The starting design is a 67-residue minibinder that lies along the strands of its target, a PRC-barrel domain-containing protein.

Starting design: GPPPRNVLKLGKGWRAFVPYDPDRPSRSRLAYVVDPNGNVYTDLKEAAAKKLFSFPKDVPYLPPDDD

Target: MVSMLAEITELYDTKVYSDKGILIGAVKDIILDTDEQSIYGLYIENTNQDLVEGGSAISIPFRWIKAVGEIILLKKFPQKVKVPQTKDEI

Computed backbone of the complex, before any changes:
């Protein structure tokens, strides 16, 4: 069910939607695992405050992706994400 | 929370490529990355040692898909 992407960074600025079709945000960066030489996930910096408390940045695990096209659709997303406030702004 | 171990942001302006192999669905395995100037890096651990990637501060990890 999954195709391999030739260039994964084509996903930059792609809009990401929850499994309910609600916009979460746009891909800001790709998160790497440099030991495994793999993609850890998608970094979204300015998130939808209806889904993510405070509009905080989040990392979407790569395995949560259901479909990739003009947008990214997730196979699941929590009703509300609460992000611990453990840092200052970047 | 504590920073992720070897989990780093690639950085805008970089490009990342995955191998195409229909018999080995390695969807997340990276073949190489290319910096904004066009330099190619096939060893991400080596590139990370050169501090070419940035540390992702305050990146909350959502739990893995368990369904």
């Amino acid at each position: 069910m999954v195709s391999m992407l030739a260039e994964i960074t084509e996903l930059y600025d792609t809009k990401v939607y929850s499994d309910k079709g609600i916009l979460i945000g746009a891909v800001k960066d790709i998160i790497l695992d440099t030991d495994e030489q793999s993609i850890y996930g998608l970094y979204i910096e300015n998130t939808n405050q209806d889904l993510v408390e405070g509009g905080s940045a989040i990392s979407i695990p790569f395995r949560w992706i259901k479909a990739v096209g003009e947008i990214i659709l997730l196979k699941k997303f929590p009703q509300k994400v609460k992000v611990p406030q453990t840092k200052d702004e970047i | 929370g504590p920073p992720p171990r070897n989990v780093l942001k690639l950085g805008k302006g970089w490009r990342a490529f995955v191998p195409y192999d229909p018999d080995r669905p390695s969807r997340s395995r990276l073949a190489y990355v290319v910096d904004p100037n066009g330099n190619v890096y096939t060893d991400l651990k080596e590139a990370a040692a050169k501090k070419l990637f940035s540390f992702p501060k305050d990146v909350p990890y959502l739990p893995p898909d368990d369904d």

Binder Leu8 and Leu10 make backbone hydrogen bonds with target Leu32 and Ile30, while binder Ala16 and Val18 pair with target Ile8 and Ala6. The binder's helix covers target Thr34 and Gln37, and its tail runs past target Val83 and Trp64. Structures and outcomes alike are computed rather than measured, each effect reflecting an assessment of a predicted interface. Every design is built on the best so far, called the baseline.

## Design 1: P60I

Pro60, in the binder's tail, rests against target Ala57 and Val83. Predicted affinity after P60I is improved, and the edit joins the baseline. Ile60 contacts target Ser56, Val81, Val83 and Pro84, and its backbone pairs with target Ala57 and Ser59. Binder Leu62 also pairs with that Ser59. Replacing proline frees a backbone NH, which probably lets the tail bind like a strand.

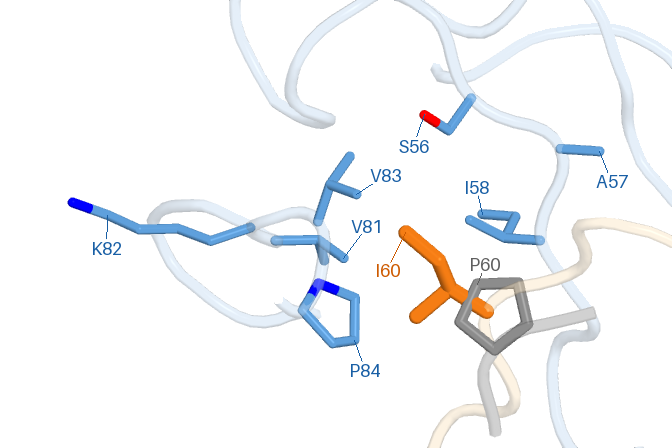
P60I beside target Ala57, Val81, Val83 and Pro84, with the old side chain gray, the new one orange and target residues blue. In every panel, a dashed line is a polar contact in that particular model; the description keeps to bonds found in a majority of the models.

## Design 2: R29T/D65L

Binder Arg29 grazes target Gln37 and Ser38, while binder Asp65 forms a salt bridge with target Arg63. For predicted binding, R29T/D65L is neutral and is not kept. Thr29 stays peripheral, and Leu65 meets target Trp64 and Lys76. Nonpolar contact may offset the salt bridges lost at binder positions 65 and 66.

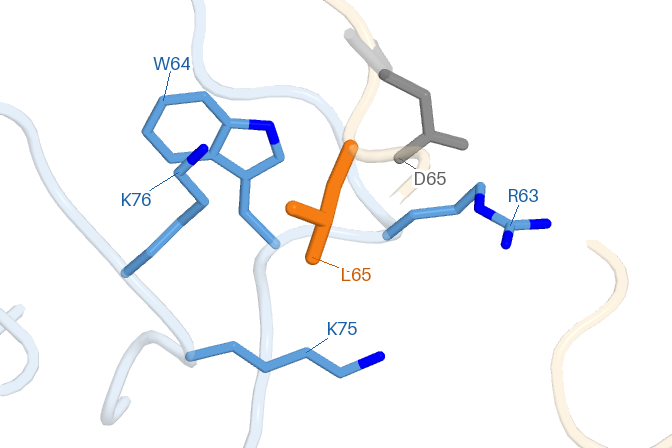
D65L near target Arg63, Trp64 and Lys76.

## Design 3: V7F/V18F/F53E

Binder Val7 touches target Ile31 and Tyr40, Val18 touches target Ala6 and Ile8, and Phe53 covers target Leu32 and Thr34. The computed effect of V7F/V18F/F53E is a reduction in binding, so the baseline stands. Both new phenylalanines reach further across the target, but Glu53 makes no lasting contact. Losing that hydrophobic cover is a plausible cause, though no edit is isolated.

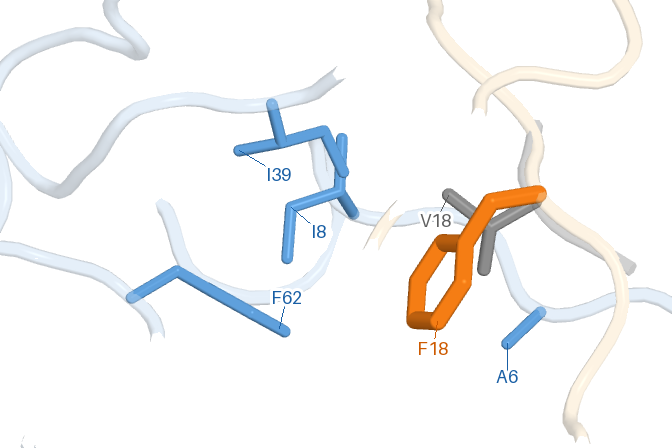
V18F among target Ala6, Ile8, Ile39 and Phe62.

## Design 4: P63D

The backbone of Pro63, in the binder's tail, hydrogen-bonds to target Trp64. With P63D, modelled binding holds steady, and the edit is dropped. Asp63 only skims target Pro61 and Trp64, suggesting that the original bond contributes little.

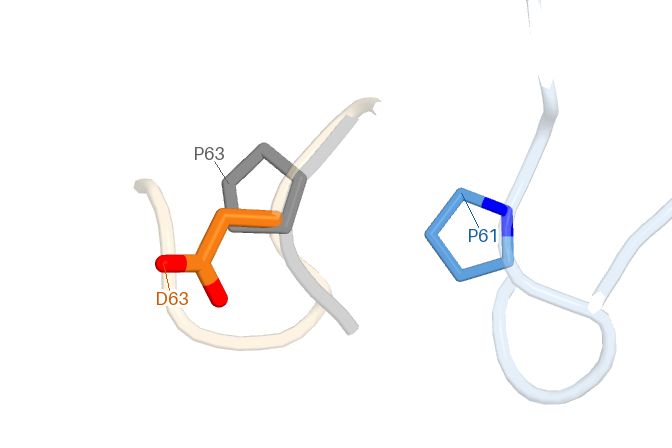
P63D next to target Pro61.

## Design 5: L44R

Leu44, on the binder's helix, lies against target Thr34 and Gln37. With L44R in place, predicted binding is far weaker than for the baseline, so leucine stays. Arg44 keeps the backbone bond to target Gln37 but loses the side-chain packing, and binder Ala48 and Phe53 lose touch with target Thr34. A long, charged side chain apparently seats the helix poorly.

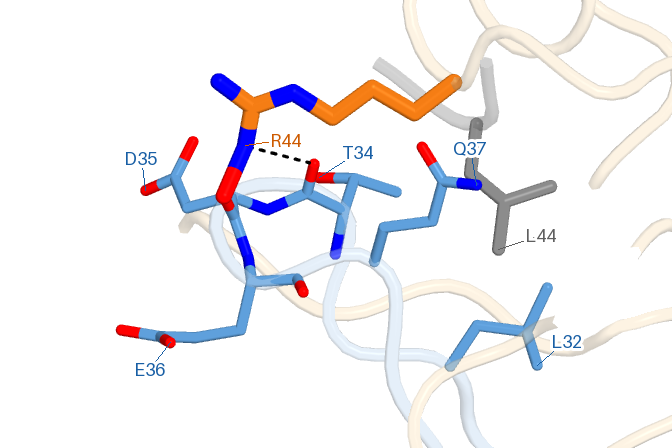
L44R beside target Leu32, Thr34 and Gln37.

## Design 6: A16Y/L44H/I60F

Binder Ala16 bonds through its backbone to target Ile8 and Thr9, Leu44 meets target Thr34 and Gln37, and Ile60 sits against the target loop around Val83. The A16Y/L44H/I60F variant trails the baseline by a wide margin in predicted binding and is discarded. Tyr16 adds hydrophobic contacts, His44 adds hydrogen bonds to target Gln37, and Phe60 loses target Ser56. Binder Ser28 also parts from target Ile39 and Phe62. The rings may disturb the neighboring fit, but their separate effects are unknown.

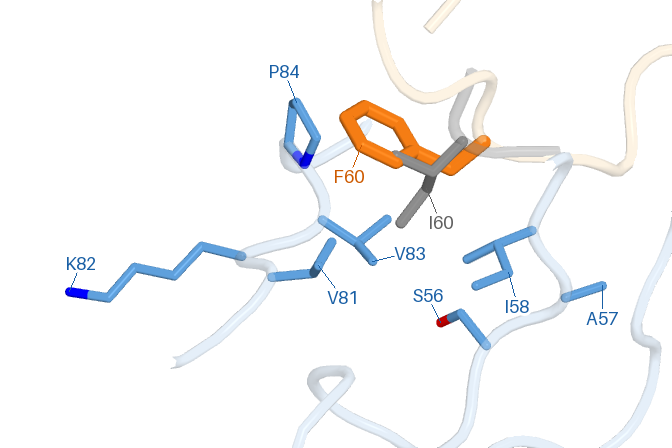
I60F with target Ser56, Val81, Val83 and Pro84.

## Design 7: L10A/D43E

Leu10, in a binder loop, nestles against target Ile30 and Leu32, while binder Asp43 brushes target Gln37. Expected affinity after L10A/D43E is greatly reduced, and neither edit is kept. Ala10 retains backbone pairing with target Ile30 but loses the side-chain contact, and binder Phe53 leaves target Leu32. Since Glu43 remains marginal, the smaller side chain at position 10 is the likelier cause.

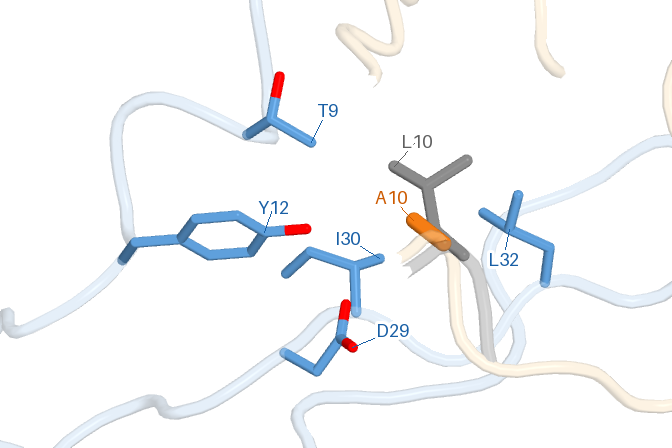
L10A near target Asp29, Ile30 and Leu32.

## Design 8: S28F

Ser28, in another binder loop, pairs with the backbone of target Ile39 and touches target Phe62. As far as modelled binding goes, S28F is neutral, and serine stays. Phe28 keeps the aromatic neighbor but loses the pairing, so extra bulk seems to offer no net gain.

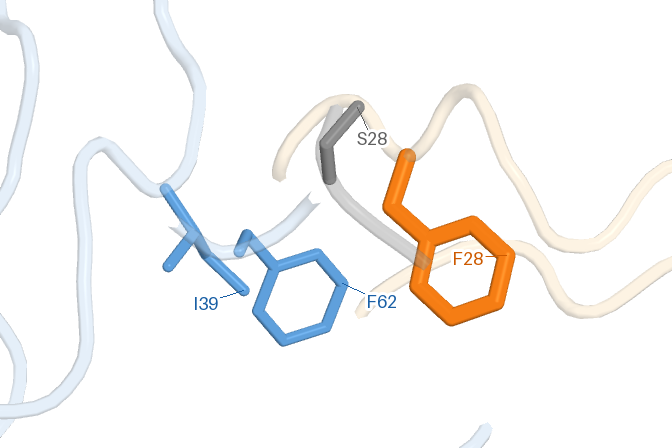
S28F beside target Ile39 and Phe62.

## Design 9: P56W

Binder Pro56 leans on target Ile31. The predicted effect of P56W, judged against the baseline, is a reduction in binding, so proline is retained. Trp56 hardly reaches that isoleucine, and the tail loses bonds to target Trp64 and Lys76. The compact, rigid proline may help set the tail's path.

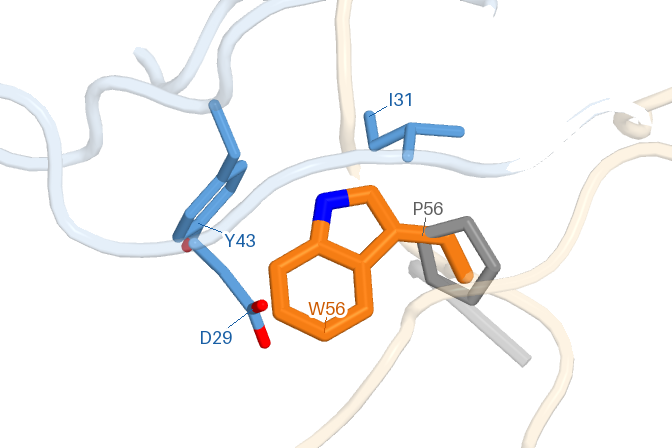
P56W near target Asp29, Ile31 and Tyr43.

## Design 10: Y61V

Tyr61, in the binder's tail, lies on target Tyr40 and Ser59. With Y61V, computed binding holds steady, and the baseline is unchanged. Val61 keeps both contacts, which suggests that they do not require an aromatic ring.

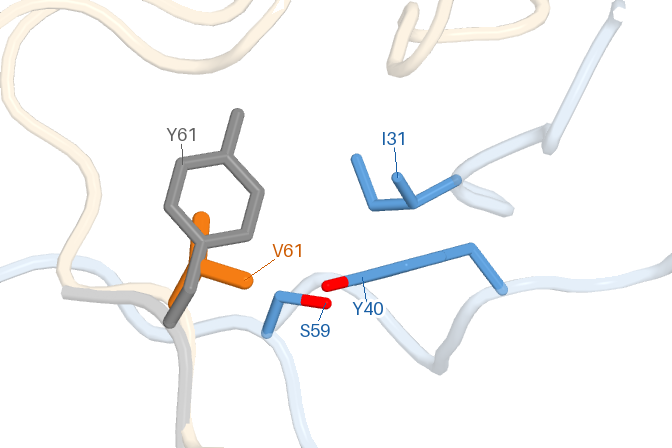
Y61V with target Ile31, Tyr40 and Ser59.

## Design 11: W14N/R29Y

Binder Trp14 lightly touches target Thr9 and Tyr12, as binder Arg29 does target Gln37 and Ser38. With W14N/R29Y in place, predicted binding is about the same, and the pair is set aside. Asn14 remains at the fringe, while Tyr29 settles against target Gln37. Neither side chain appears to bear much of the interface.

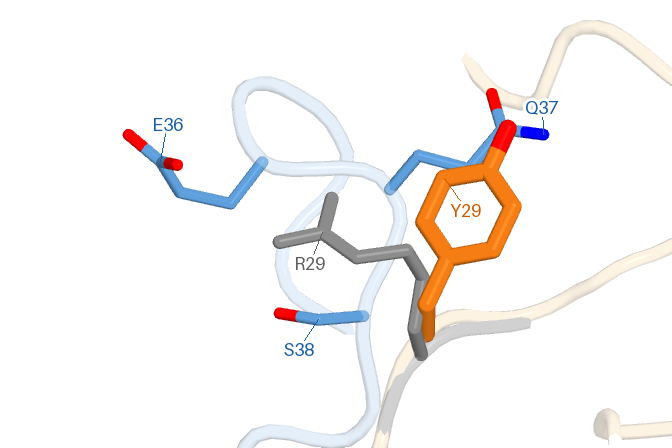
R29Y beside target Glu36, Gln37 and Ser38.

## Design 12: L8Y/L30V

On the binder's strands, Leu8 pairs with target Leu32, and Leu30 lies over target Gln37, Ser38 and Ile39. Predicted binding by the L8Y/L30V variant surpasses that of the baseline, and both edits carry forward. Tyr8 adds contact with target Thr34, and Val30 preserves the leucine's contacts. Binder Val18 now reaches target Ile39, and binder Leu44 reaches target Leu32. A broader ring and a smaller, strand-favoring residue may allow closer seating, though neither can be credited alone.

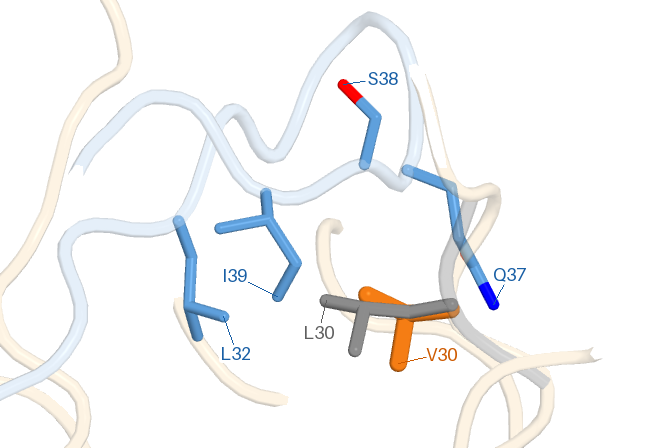
L30V against target Leu32, Gln37, Ser38 and Ile39.

## Design 13: S26M/V59I/P63I

In the binder's loops, Ser26 pairs with target Arg63, Val59 contacts target Tyr43, Ile58 and Ser59, and Pro63 skims target Pro61 and Trp64. Modelled affinity after S26M/V59I/P63I is essentially unchanged, and none is kept. Met26 shifts to target Ile8, Phe62 and Val68, perhaps trading backbone bonding for hydrophobic contact. The isoleucines largely reproduce the old contacts.

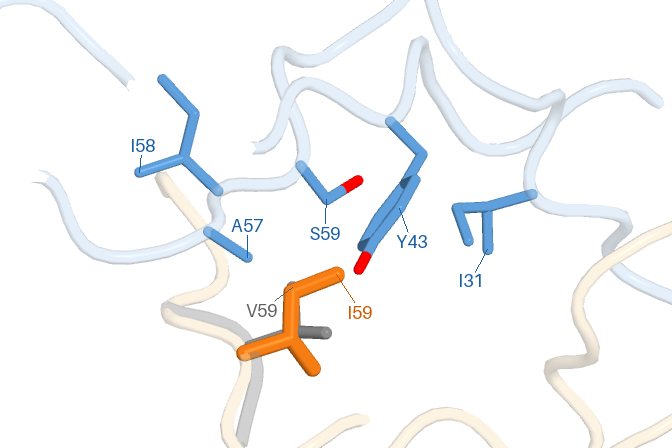
V59I among target Tyr43, Ile58 and Ser59.

## Design 14: R29K

Binder Arg29 sits loosely beside target Glu36, Gln37 and Ser38. For expected binding, R29K is neutral, so arginine remains. Lys29 forms a salt bridge with target Glu36 and hydrogen-bonds to its backbone. These bonds may only repay the cost of displacing water.

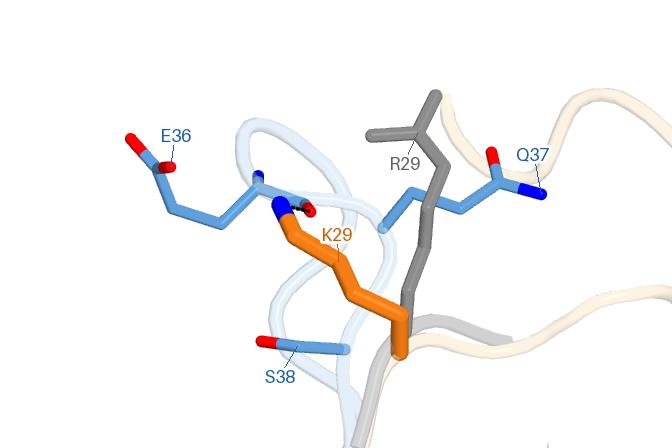
R29K near target Glu36, Gln37 and Ser38.

## Design 15: Y61F

Binder Tyr61 still rests on target Tyr40 and Ser59. The computed effect of Y61F on binding is neutral, and the baseline stands. Phe61 holds the same partners, so the hydroxyl seems dispensable, in agreement with Y61V.

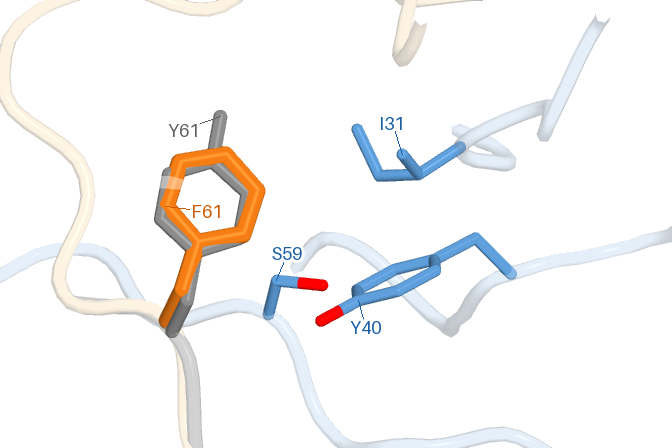
Y61F beside target Ile31, Tyr40 and Ser59.

## Design 16: S28P

Binder Ser28 now contacts only target Ile39, backbone to backbone. With S28P, predicted binding holds steady, and the edit is not adopted. Pro28 keeps the bond and fits against target Ile39 and Phe62. As with phenylalanine, more nonpolar surface here appears to matter little.

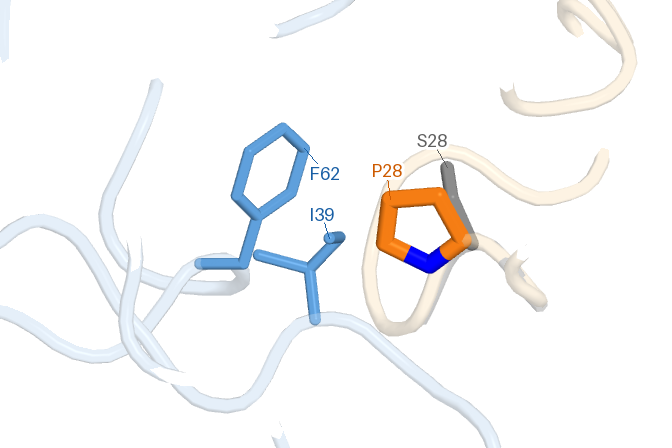
S28P with target Ile39 and Phe62.

## Design 17: A49K/K50R

Ala49 and Lys50, on the binder's helix, have no persistent target partners. With A49K/K50R in place, modelled binding is about the same as for the baseline, which stays. Neither replacement engages the target, the likely reason for the indifference.

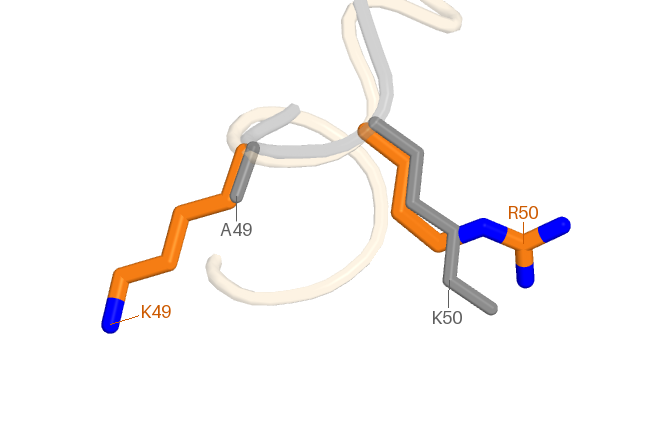
A49K/K50R, with no target residue close enough to draw.

## Design 18: P19V/D58N/Y61F

Binder Pro19 contacts target Leu5, Asp58 grazes target Ala57, and Tyr61 meets target Tyr40 and Ser59. The P19V/D58N/Y61F variant surpasses the baseline in predicted binding and replaces it. Val19 and Asn58 touch the target only lightly, and Phe61 keeps its partners. Nearby, binder Val18 and Pro22 gain contact with target Ala6 and Met4, respectively. Because Y61F alone is neutral, the gain probably involves the other edits, perhaps through valine regularizing the strand, but their own contacts do not explain it.

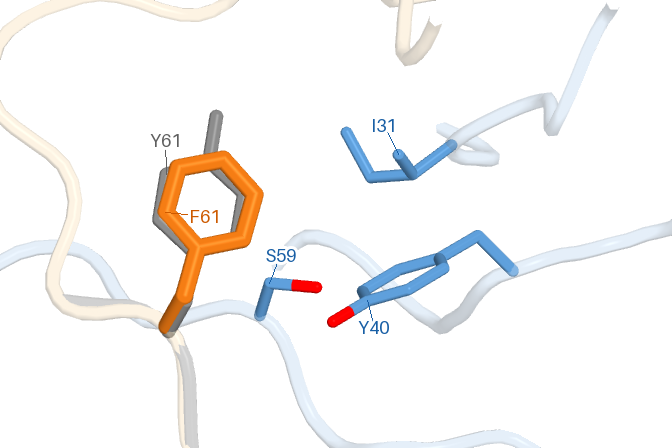
Y61F near target Ile31, Tyr40 and Ser59.

## The resulting binder

The best design carries L8Y/P19V/L30V/D58N/P60I/Y61F. It is predicted to bind far better than the starting design, with a confidently modelled interface.

Final design: GPPPRNVYKLGKGWRAFVVYDPDRPSRSRVAYVVDPNGNVYTDLKEAAAKKLFSFPKNVIFLPPDDD

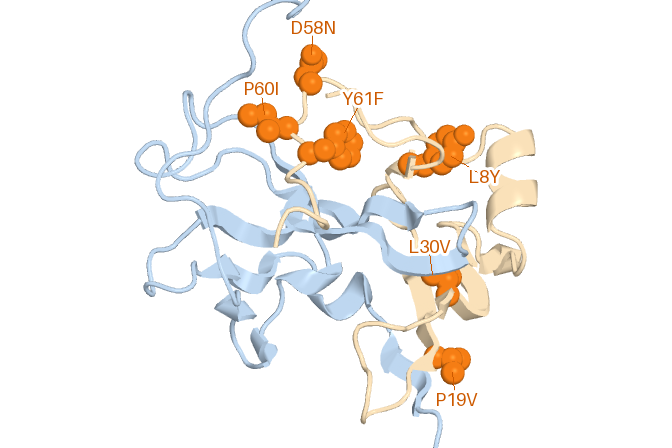
The final complex, with the target pale blue, the binder pale orange and side chains that differ from the start as orange spheres.

The predictions favor a binder that pairs its backbone with the target's strands, through binder positions 8, 10, 16, 18, 30, 60 and 62, and covers the adjacent surface with mostly medium-sized hydrophobic side chains. The clearest preferences are isoleucine over proline at position 60, beside target Val81 and Val83, and leucine over arginine at position 44. Combined edits suggest keeping binder Leu10 and Phe53 over target Leu32, a small residue at 16, tyrosine at 8, and valine at 18, 19 and 30.

Binder position 61 accepts valine, phenylalanine or tyrosine, and positions 28, 29, 49, 50 and 63 tolerate the changes tried. The predictions disfavor charging or shrinking the hydrophobic residues around target Leu32 and Thr34, and replacing binder Pro56 with a bulky ring. Extra contacts at the rim, even a salt bridge, bring no clear predicted gain.